Engineer: The target is the uncharacterized glutaredoxin-like 8.6 kDa protein in the rubredoxin operon of Clostridium pasteurianum: MIKIYSTPTCPWCKKTKEYLKSKNIDFVDVNVADDMKEREEMRSLSKQSGVPVINIDGNIIVGFNKAEIDKLIEK

The starting antibody Fv, with heavy (HC) and light (LC) chains each numbered sequentially, is: VH: EVQLVQSGAEVKKPGESLKISCKGSGYTFTSYLIGWVRQMPGKGLEWMGMIYPDDSETYYSEKFKVQVTISADKSISTAYLQWSSLKASDTAMYYCARVTVNPLKNIDYWGQGTLVTVSS VL: DIVMTQTPLSLSVTPGQPASISCRSSQSLLYYGLADVLHWYLQKPGQSPQLLIYEVSLRASGVPDRFSGSGSGTDFTLKISRVEAEDVGVYYCMQSLQPPFTFGQGTKVEIK

Co-folded model of the target and the binder:
Amino acid sequence: MIKIYSTPTCPWCKKTKEYLKSKNIDFVDVNVADDMKEREEMRSLSKQSGVPVINIDGNIIVGFNKAEIDKLIEK
Amino acid sequence: EVQLVQSGAEVKKPGESLKISCKGSGYTFTSYLIGWVRQMPGKGLEWMGMIYPDDSETYYSEKFKVQVTISADKSISTAYLQWSSLKASDTAMYYCARVTVNPLKNIDYWGQGTLVTVSS
Amino acid sequence: DIVMTQTPLSLSVTPGQPASISCRSSQSLLYYGLADVLHWYLQKPGQSPQLLIYEVSLRASGVPDRFSGSGSGTDFTLKISRVEAEDVGVYYCMQSLQPPFTFGQGTKVEIK
């Protein structure tokens, strides 16, 4: 399961989602701007407040990190 | 360990071109932005702009966008700051800096600086 | 452009005494209720700047706990509880909420 924590105007969140779509990878997009529960979950998992945060099967990536995403989605 | 190593000091004359470099190591170069910061002699810090090396998207301070060109070559983990025609007022220390790619960006590592002296 | 204003521009401090530096932004630095995007840097004499505190109050790795940051919105403070000789240099606040990223003018801290 892949989950992306994002905000509406985050350019790097958009880049992350576009990259995953280009790889035909399904994900759940979570808007943390108005959802305090999801915001706190993101902070707990990543130990910081910035977006995007990507959870790939329990592996947490902070920011748009194409190389780290590739490592996790390539098995 | 993360390192940003800049090219050496330059002594130039007005009207000459110049390209200085910043090589990143110890991290995945395409996963961070590279920014450039100017410090004129005895003065404070000025952000000039930044580049995302993975796709070459650049962001300039309005003050600098017609004065310099920021570029990168991701195949050699190197960013560049370039002038087509230097002025005496370009005399300064120039730092490259690593910038995170999320909205809570900060500059977490700095290069050693490149001193550029432009005099007639 | 977001203007960052530091006060004072210069401090002369007796070793062991506290120091306080103010930074004010021309607009709120709060990002979507997540965090204020305000950072502090120290440039020691003859050196590159180094990250001291990020996101208002989070100390960078290796930074002693005598350094603390506080504030929100448009008003921020860096405090040094007991100034040591190694703390001399110029302190800058910086916002990175939006380009162009902007620094305060700097506060020079000296030992008297």

Analyst: All structures and binding outcomes here are computed predictions, not measurements.

Engineer: HC L104 rests against target S49 and G50. What does L104S do?

Analyst: The modelled interaction gets weaker, and no reliable pose emerges. Serine is probably too small to cover that patch.

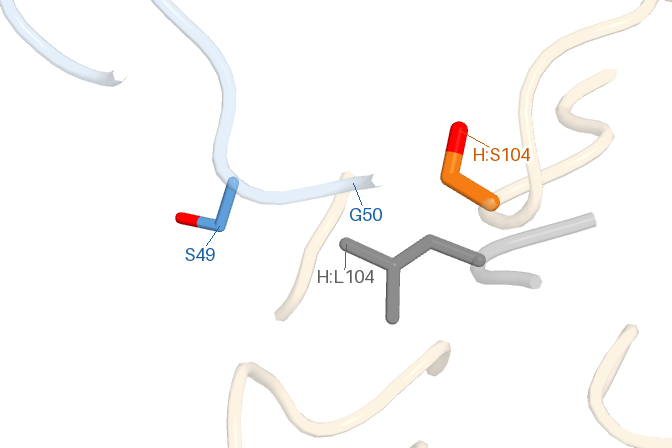
HC L104S is shown with the old side chain gray, the new one orange, and target S49 and G50 blue. Each close-up shows one of several predicted models, with close polar atoms joined by dashes; the text goes by what most predictions agree on, which may be fewer bonds.

Engineer: What about HC L33E, where leucine lies against target W12?

Analyst: It is predicted to be harmful. The pose is uncertain, but burying a charge beside tryptophan is plausibly costly.

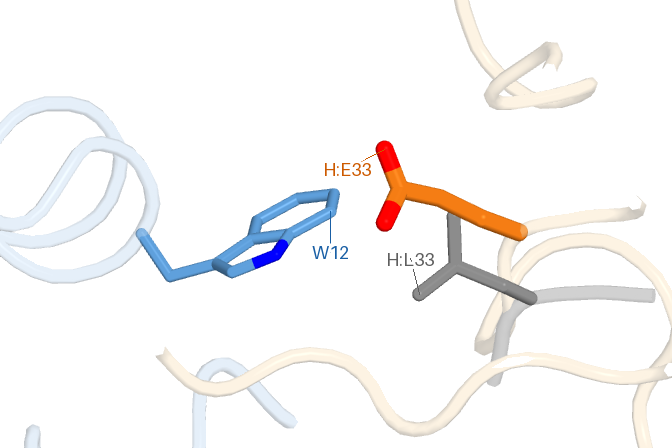
HC L33E is shown with target W12.

Engineer: LC Y31 touches and hydrogen-bonds to target T7. How does Y31T fare?

Analyst: It is a poorer predicted binder, with no dependable pose. Threonine keeps a hydroxyl but may lack tyrosine's reach.

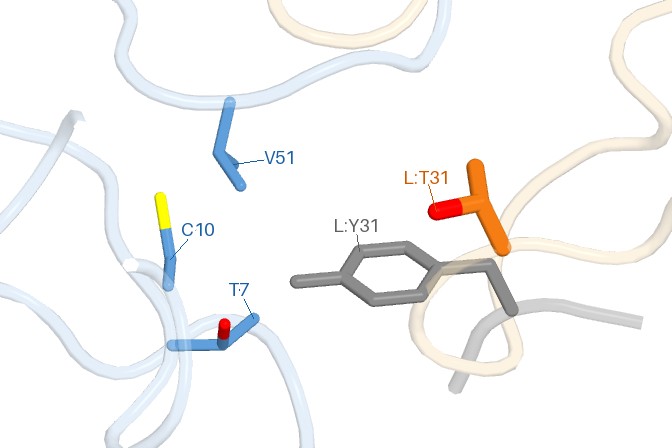
LC Y31T appears with target T7, C10 and V51.

Engineer: And HC N102T with P103Y? The asparagine only grazes the target, while the proline meets target C10 and V51.

Analyst: The pair is predicted to be harmless but no better, so the starting sequence remains the working design. Threonine contacts target G50, V51 and V62, while tyrosine meets C10 and P11 and bonds backbone to backbone with V51. Packing lost elsewhere may offset these gains.

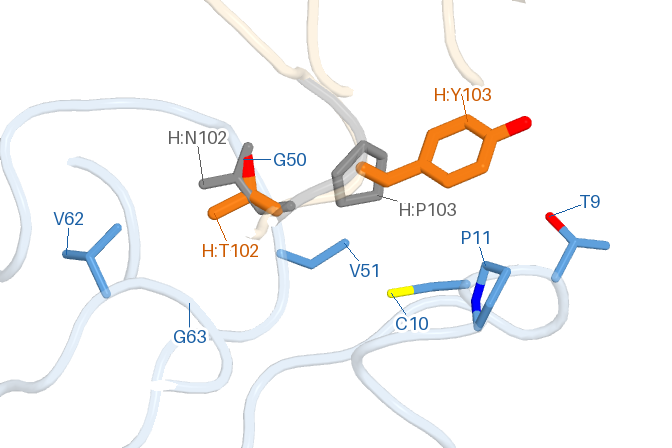
HC N102T and P103Y appear with target C10, P11, G50, V51 and V62.

Engineer: Take HC L33N, V101T and N102S together. Leucine contacts target W12, valine contacts W12, G63 and F64, and asparagine touches little.

Analyst: Predicted binding is about the same, and the variant is set aside. The pose shifts: HC S102 hydrogen-bonds to target Q48, while HC positions 33, 52 and 101 leave target W12. One set of contacts seems to replace another.

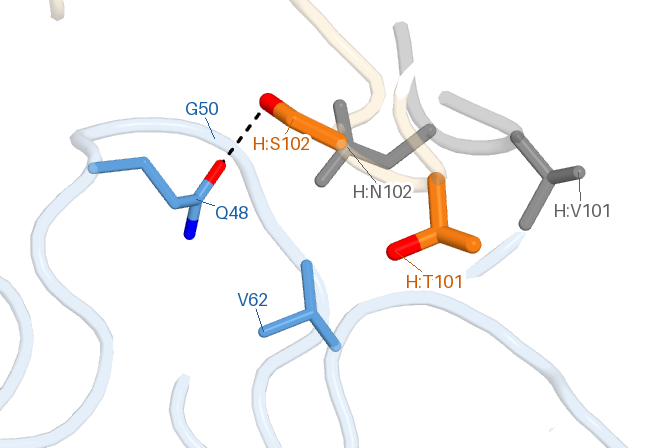
HC N102S and V101T appear with target Q48, G50 and V62, the old binder overlaid on the new pose.

Engineer: What if LC Y31, the partner of target T7, becomes aspartate?

Analyst: Y31D is computed to be unfavorable and leaves the pose unresolved. Together with Y31T, this suggests that short polar side chains cannot replace the ring.

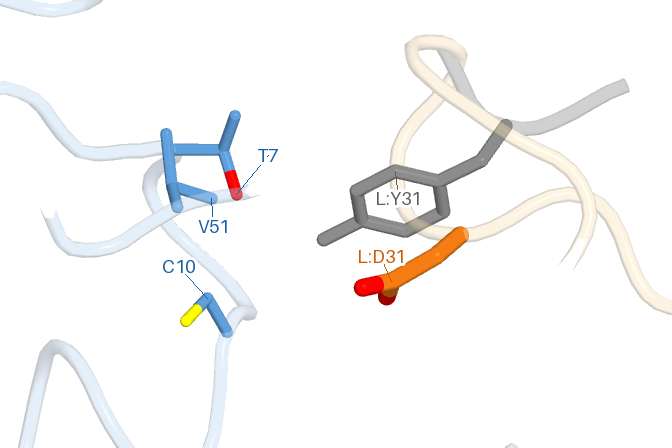
LC Y31D is shown with target T7, C10 and V51.

Engineer: How about HC L104F with K105F? Leucine covers target S49 and G50, and lysine just brushes W12.

Analyst: The modelled interaction gets slightly stronger, making this the working design. HC F104 sits on target G50, and HC F105 on target P11 and W12. A ring probably suits that nonpolar pair better than lysine, though neither mutation is tested alone.

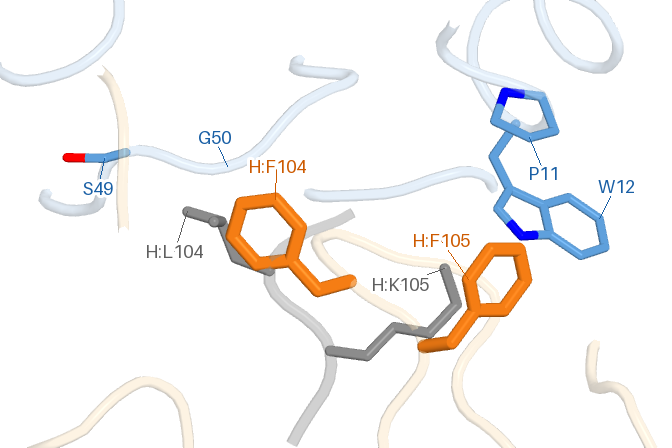
HC L104F and K105F appear with target P11, W12, S49 and G50.

Engineer: Next come HC V101T, HC F105Y and LC Y32D. Valine touches target W12 and F64, and phenylalanine P11 and W12. Tyrosine touches target T7, P8 and A33 and hydrogen-bonds to T9.

Analyst: This is a far better predicted binder and becomes the working design. HC T101 keeps its packing and bonds to the target F64 backbone through both side chain and backbone. HC Y105 hydrogen-bonds to target W12, LC D32 to target T7 and T9, and HC S31 to target N65 and A67. Adding hydroxyls while preserving shape may help, but the credit cannot be divided.

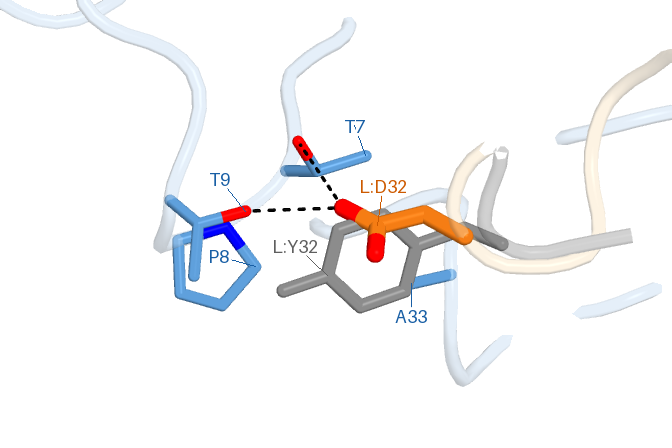
LC Y32D is shown with target T7, P8, T9 and A33.

Engineer: What of HC S31Y with P103H? Serine hydrogen-bonds to target N65 and A67, and proline rests on C10 and V51.

Analyst: The modelled interaction gets much weaker. Tyrosine lies along target N65, K66 and A67 without serine's bonds, and histidine meets P11 and the V51 backbone. LC D32 also loses both its hydrogen bonds, so lost polar contacts may outweigh the new packing.

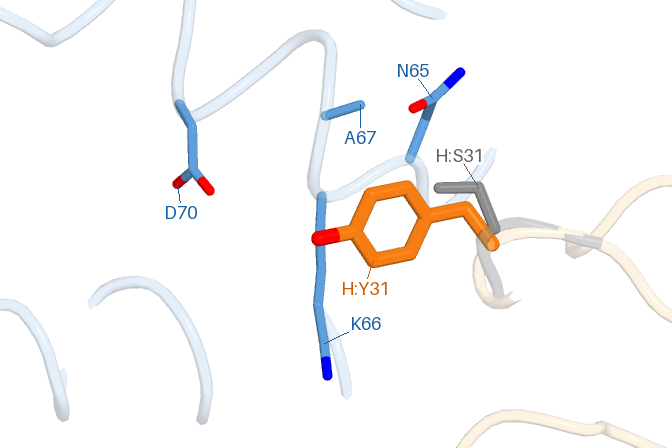
HC S31Y appears with target N65, K66, A67 and D70.

Engineer: And HC D54W with LC D32L? The first aspartate forms a salt bridge with target K66, and the second bonds to target T7 and T9.

Analyst: Together they are predicted to be very harmful. Tryptophan leans on target K66 and leucine on T7, but nonpolar contact probably repays little of the lost salt bridge and hydrogen bonds.

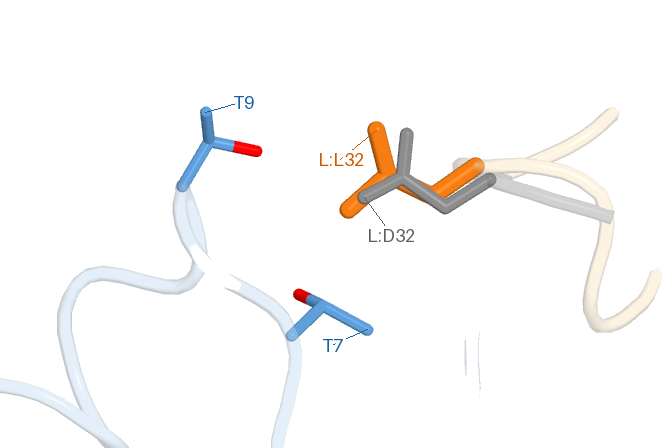
LC D32L is shown with target T7 and T9.

Engineer: What does HC P103M do, replacing the proline against target C10 and V51?

Analyst: It is computed to be slightly favorable and joins the working design. Methionine keeps both contacts, reaches target P11 and forms a backbone hydrogen bond with V51, although LC D32 loses its bond to target T7. Unlike proline, it has a backbone NH to donate. Tyrosine and histidine also bond there without their variants improving, so methionine's flexible fit may matter too.

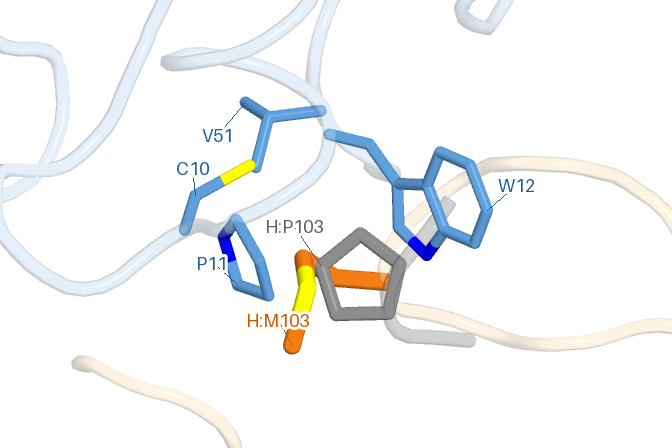
HC P103M appears with target C10, P11, W12 and V51.

Engineer: Consider HC N102W, HC Y105F and LC L34E. Asparagine makes only glancing contact, and tyrosine bonds to target W12. Leucine nestles against target T7, V32 and V51, its backbone bonding to R43.

Analyst: The variant is a far poorer predicted binder, without a trustworthy pose. Charge in a largely nonpolar spot, tryptophan's bulk or the missing hydroxyl could each contribute.

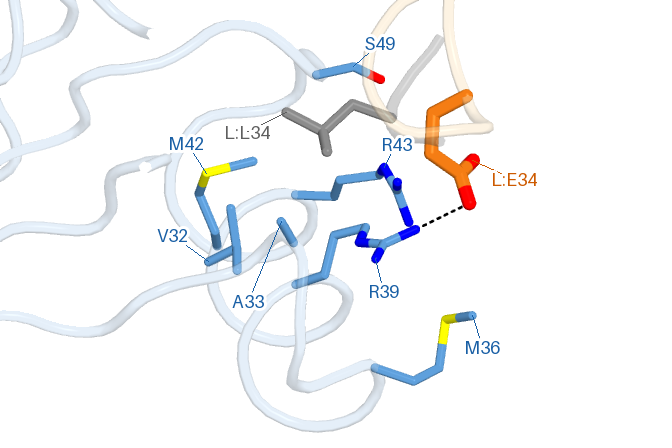
LC L34E is shown with target V32, R39, M42 and R43.

Engineer: How do HC L33I and T101F fare? Both original residues touch target W12, and threonine also contacts F64 and bonds to its backbone.

Analyst: They are computed to be strongly unfavorable. Isoleucine makes no lasting contact, and phenylalanine retains the packing and backbone pairing but lacks the hydroxyl bond. HC Y52 loses target W12 and F64, perhaps crowded out by the new ring.

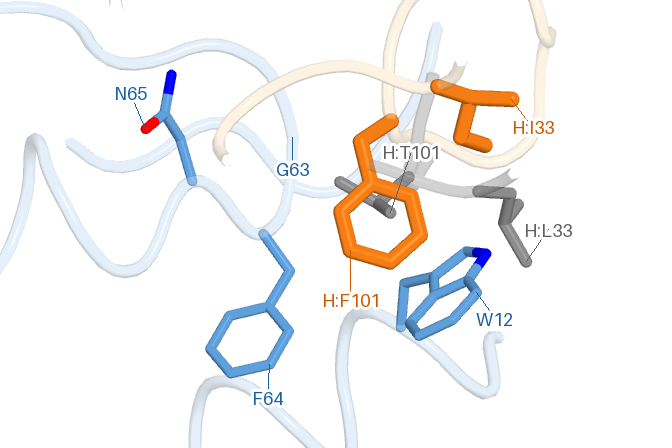
HC T101F and L33I appear with target W12, G63, F64 and N65.

Engineer: HC S31 touches and hydrogen-bonds to target N65. What about S31N?

Analyst: Predicted binding hardly moves, so serine stays. Asparagine preserves those contacts and adds a bond to the target K66 backbone, while HC T101 loses packing on target F64, possibly an even trade.

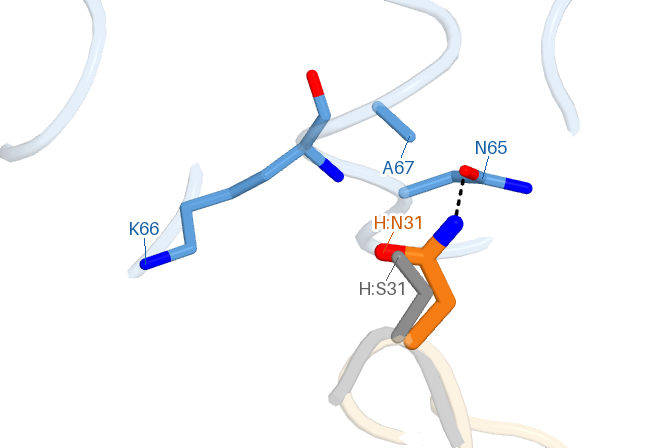
HC S31N is shown with target N65, K66 and A67.

Engineer: And HC N102Y with LC Y31W and G33E? The asparagine and glycine only skim the target, while LC Y31 bonds to target T7 and touches V51.

Analyst: The combination is predicted to be neutral and is not kept. HC Y102 meets target V62 and G63, LC W31 covers target T7, C10 and V51, and LC E33 scarcely engages. The added packing may compensate for tyrosine's lost hydrogen bond.

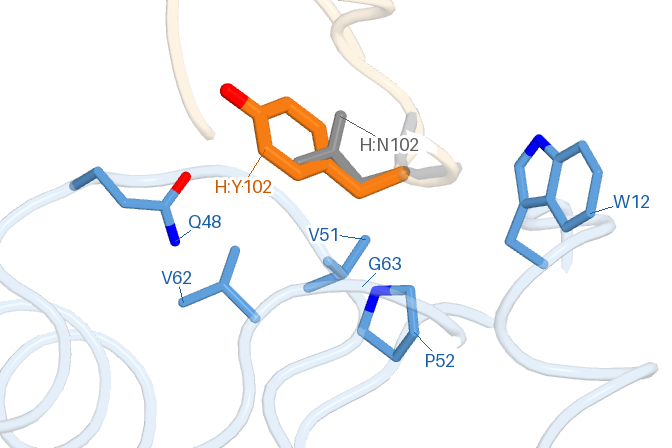
HC N102Y appears with target W12, Q48, V51, P52, V62 and G63.

Engineer: What happens with HC S31N, D54W and Y105V? The original residues pair with target N65, K66 and W12, respectively.

Analyst: The modelled interaction becomes far weaker. Asparagine stays on target N65, tryptophan touches K66 and A67 without a salt bridge, and valine hardly reaches W12. Since S31N alone is neutral, the other two are the likelier causes.

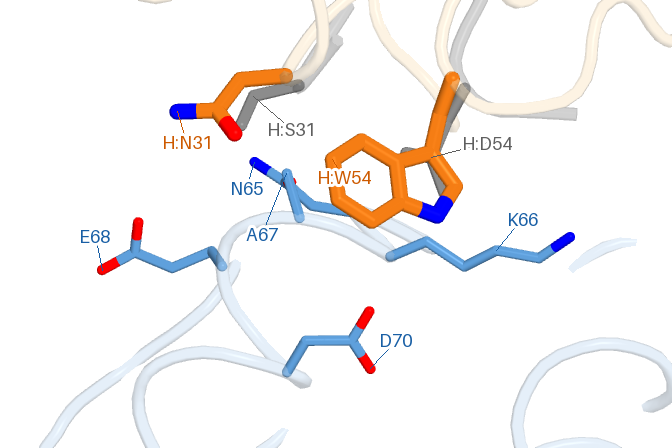
HC S31N and D54W appear with target N65, K66 and A67, the old binder overlaid on the new pose.

Engineer: What about HC Y105T alone, where tyrosine both packs against and hydrogen-bonds to target W12?

Analyst: It is predicted to be very harmful. Threonine has no stable target contact, and HC M103 loses target P11. A hydroxyl apparently achieves little here without the ring's reach and surface.

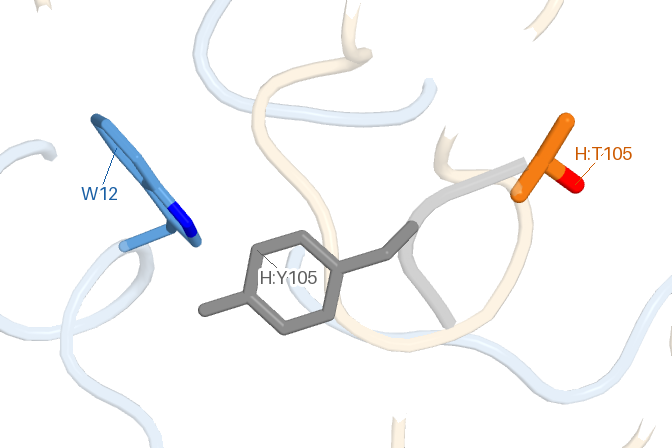
HC Y105T is shown with target W12.

Engineer: Which design comes out best overall?

Analyst: The working design with HC V101T, P103M, L104F and K105Y plus LC Y32D, a far better predicted binder than the start: VH: EVQLVQSGAEVKKPGESLKISCKGSGYTFTSYLIGWVRQMPGKGLEWMGMIYPDDSETYYSEKFKVQVTISADKSISTAYLQWSSLKASDTAMYYCARVTTNMFYNIDYWGQGTLVTVSS VL: DIVMTQTPLSLSVTPGQPASISCRSSQSLLYDGLADVLHWYLQKPGQSPQLLIYEVSLRASGVPDRFSGSGSGTDFTLKISRVEAEDVGVYYCMQSLQPPFTFGQGTKVEIK

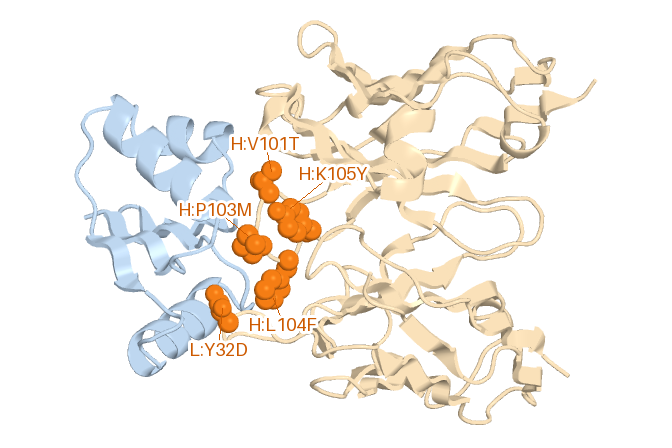
The final complex shows the target in pale blue and the binder in pale orange, with side chains changed from the start as orange spheres.

Engineer: So what does this target want from a binder?

Analyst: The predictions favor surrounding target W12 with HC L33, Y52, T101 and an aromatic residue at 105, tyrosine in the best design. They favor backbone pairing from compact HC T101 to target F64 and from flexible HC M103 to target V51, with a large hydrophobic residue at HC 104. Around that core sit a small polar residue at HC 31 for target N65, and acidic HC D54 and D55 for target K66 and K15. The LC appears best served by a ring at 31 and leucine at 34. LC D32 arrives with the largest gain, but its contacts do not persist.

The predictions argue against short polar replacements at HC 104, HC 105 and LC 31, and against glutamate at HC 33. Bulky rings at HC 31, 54 or 101 and charge at LC 34 also look risky, though that evidence comes only from combined mutations.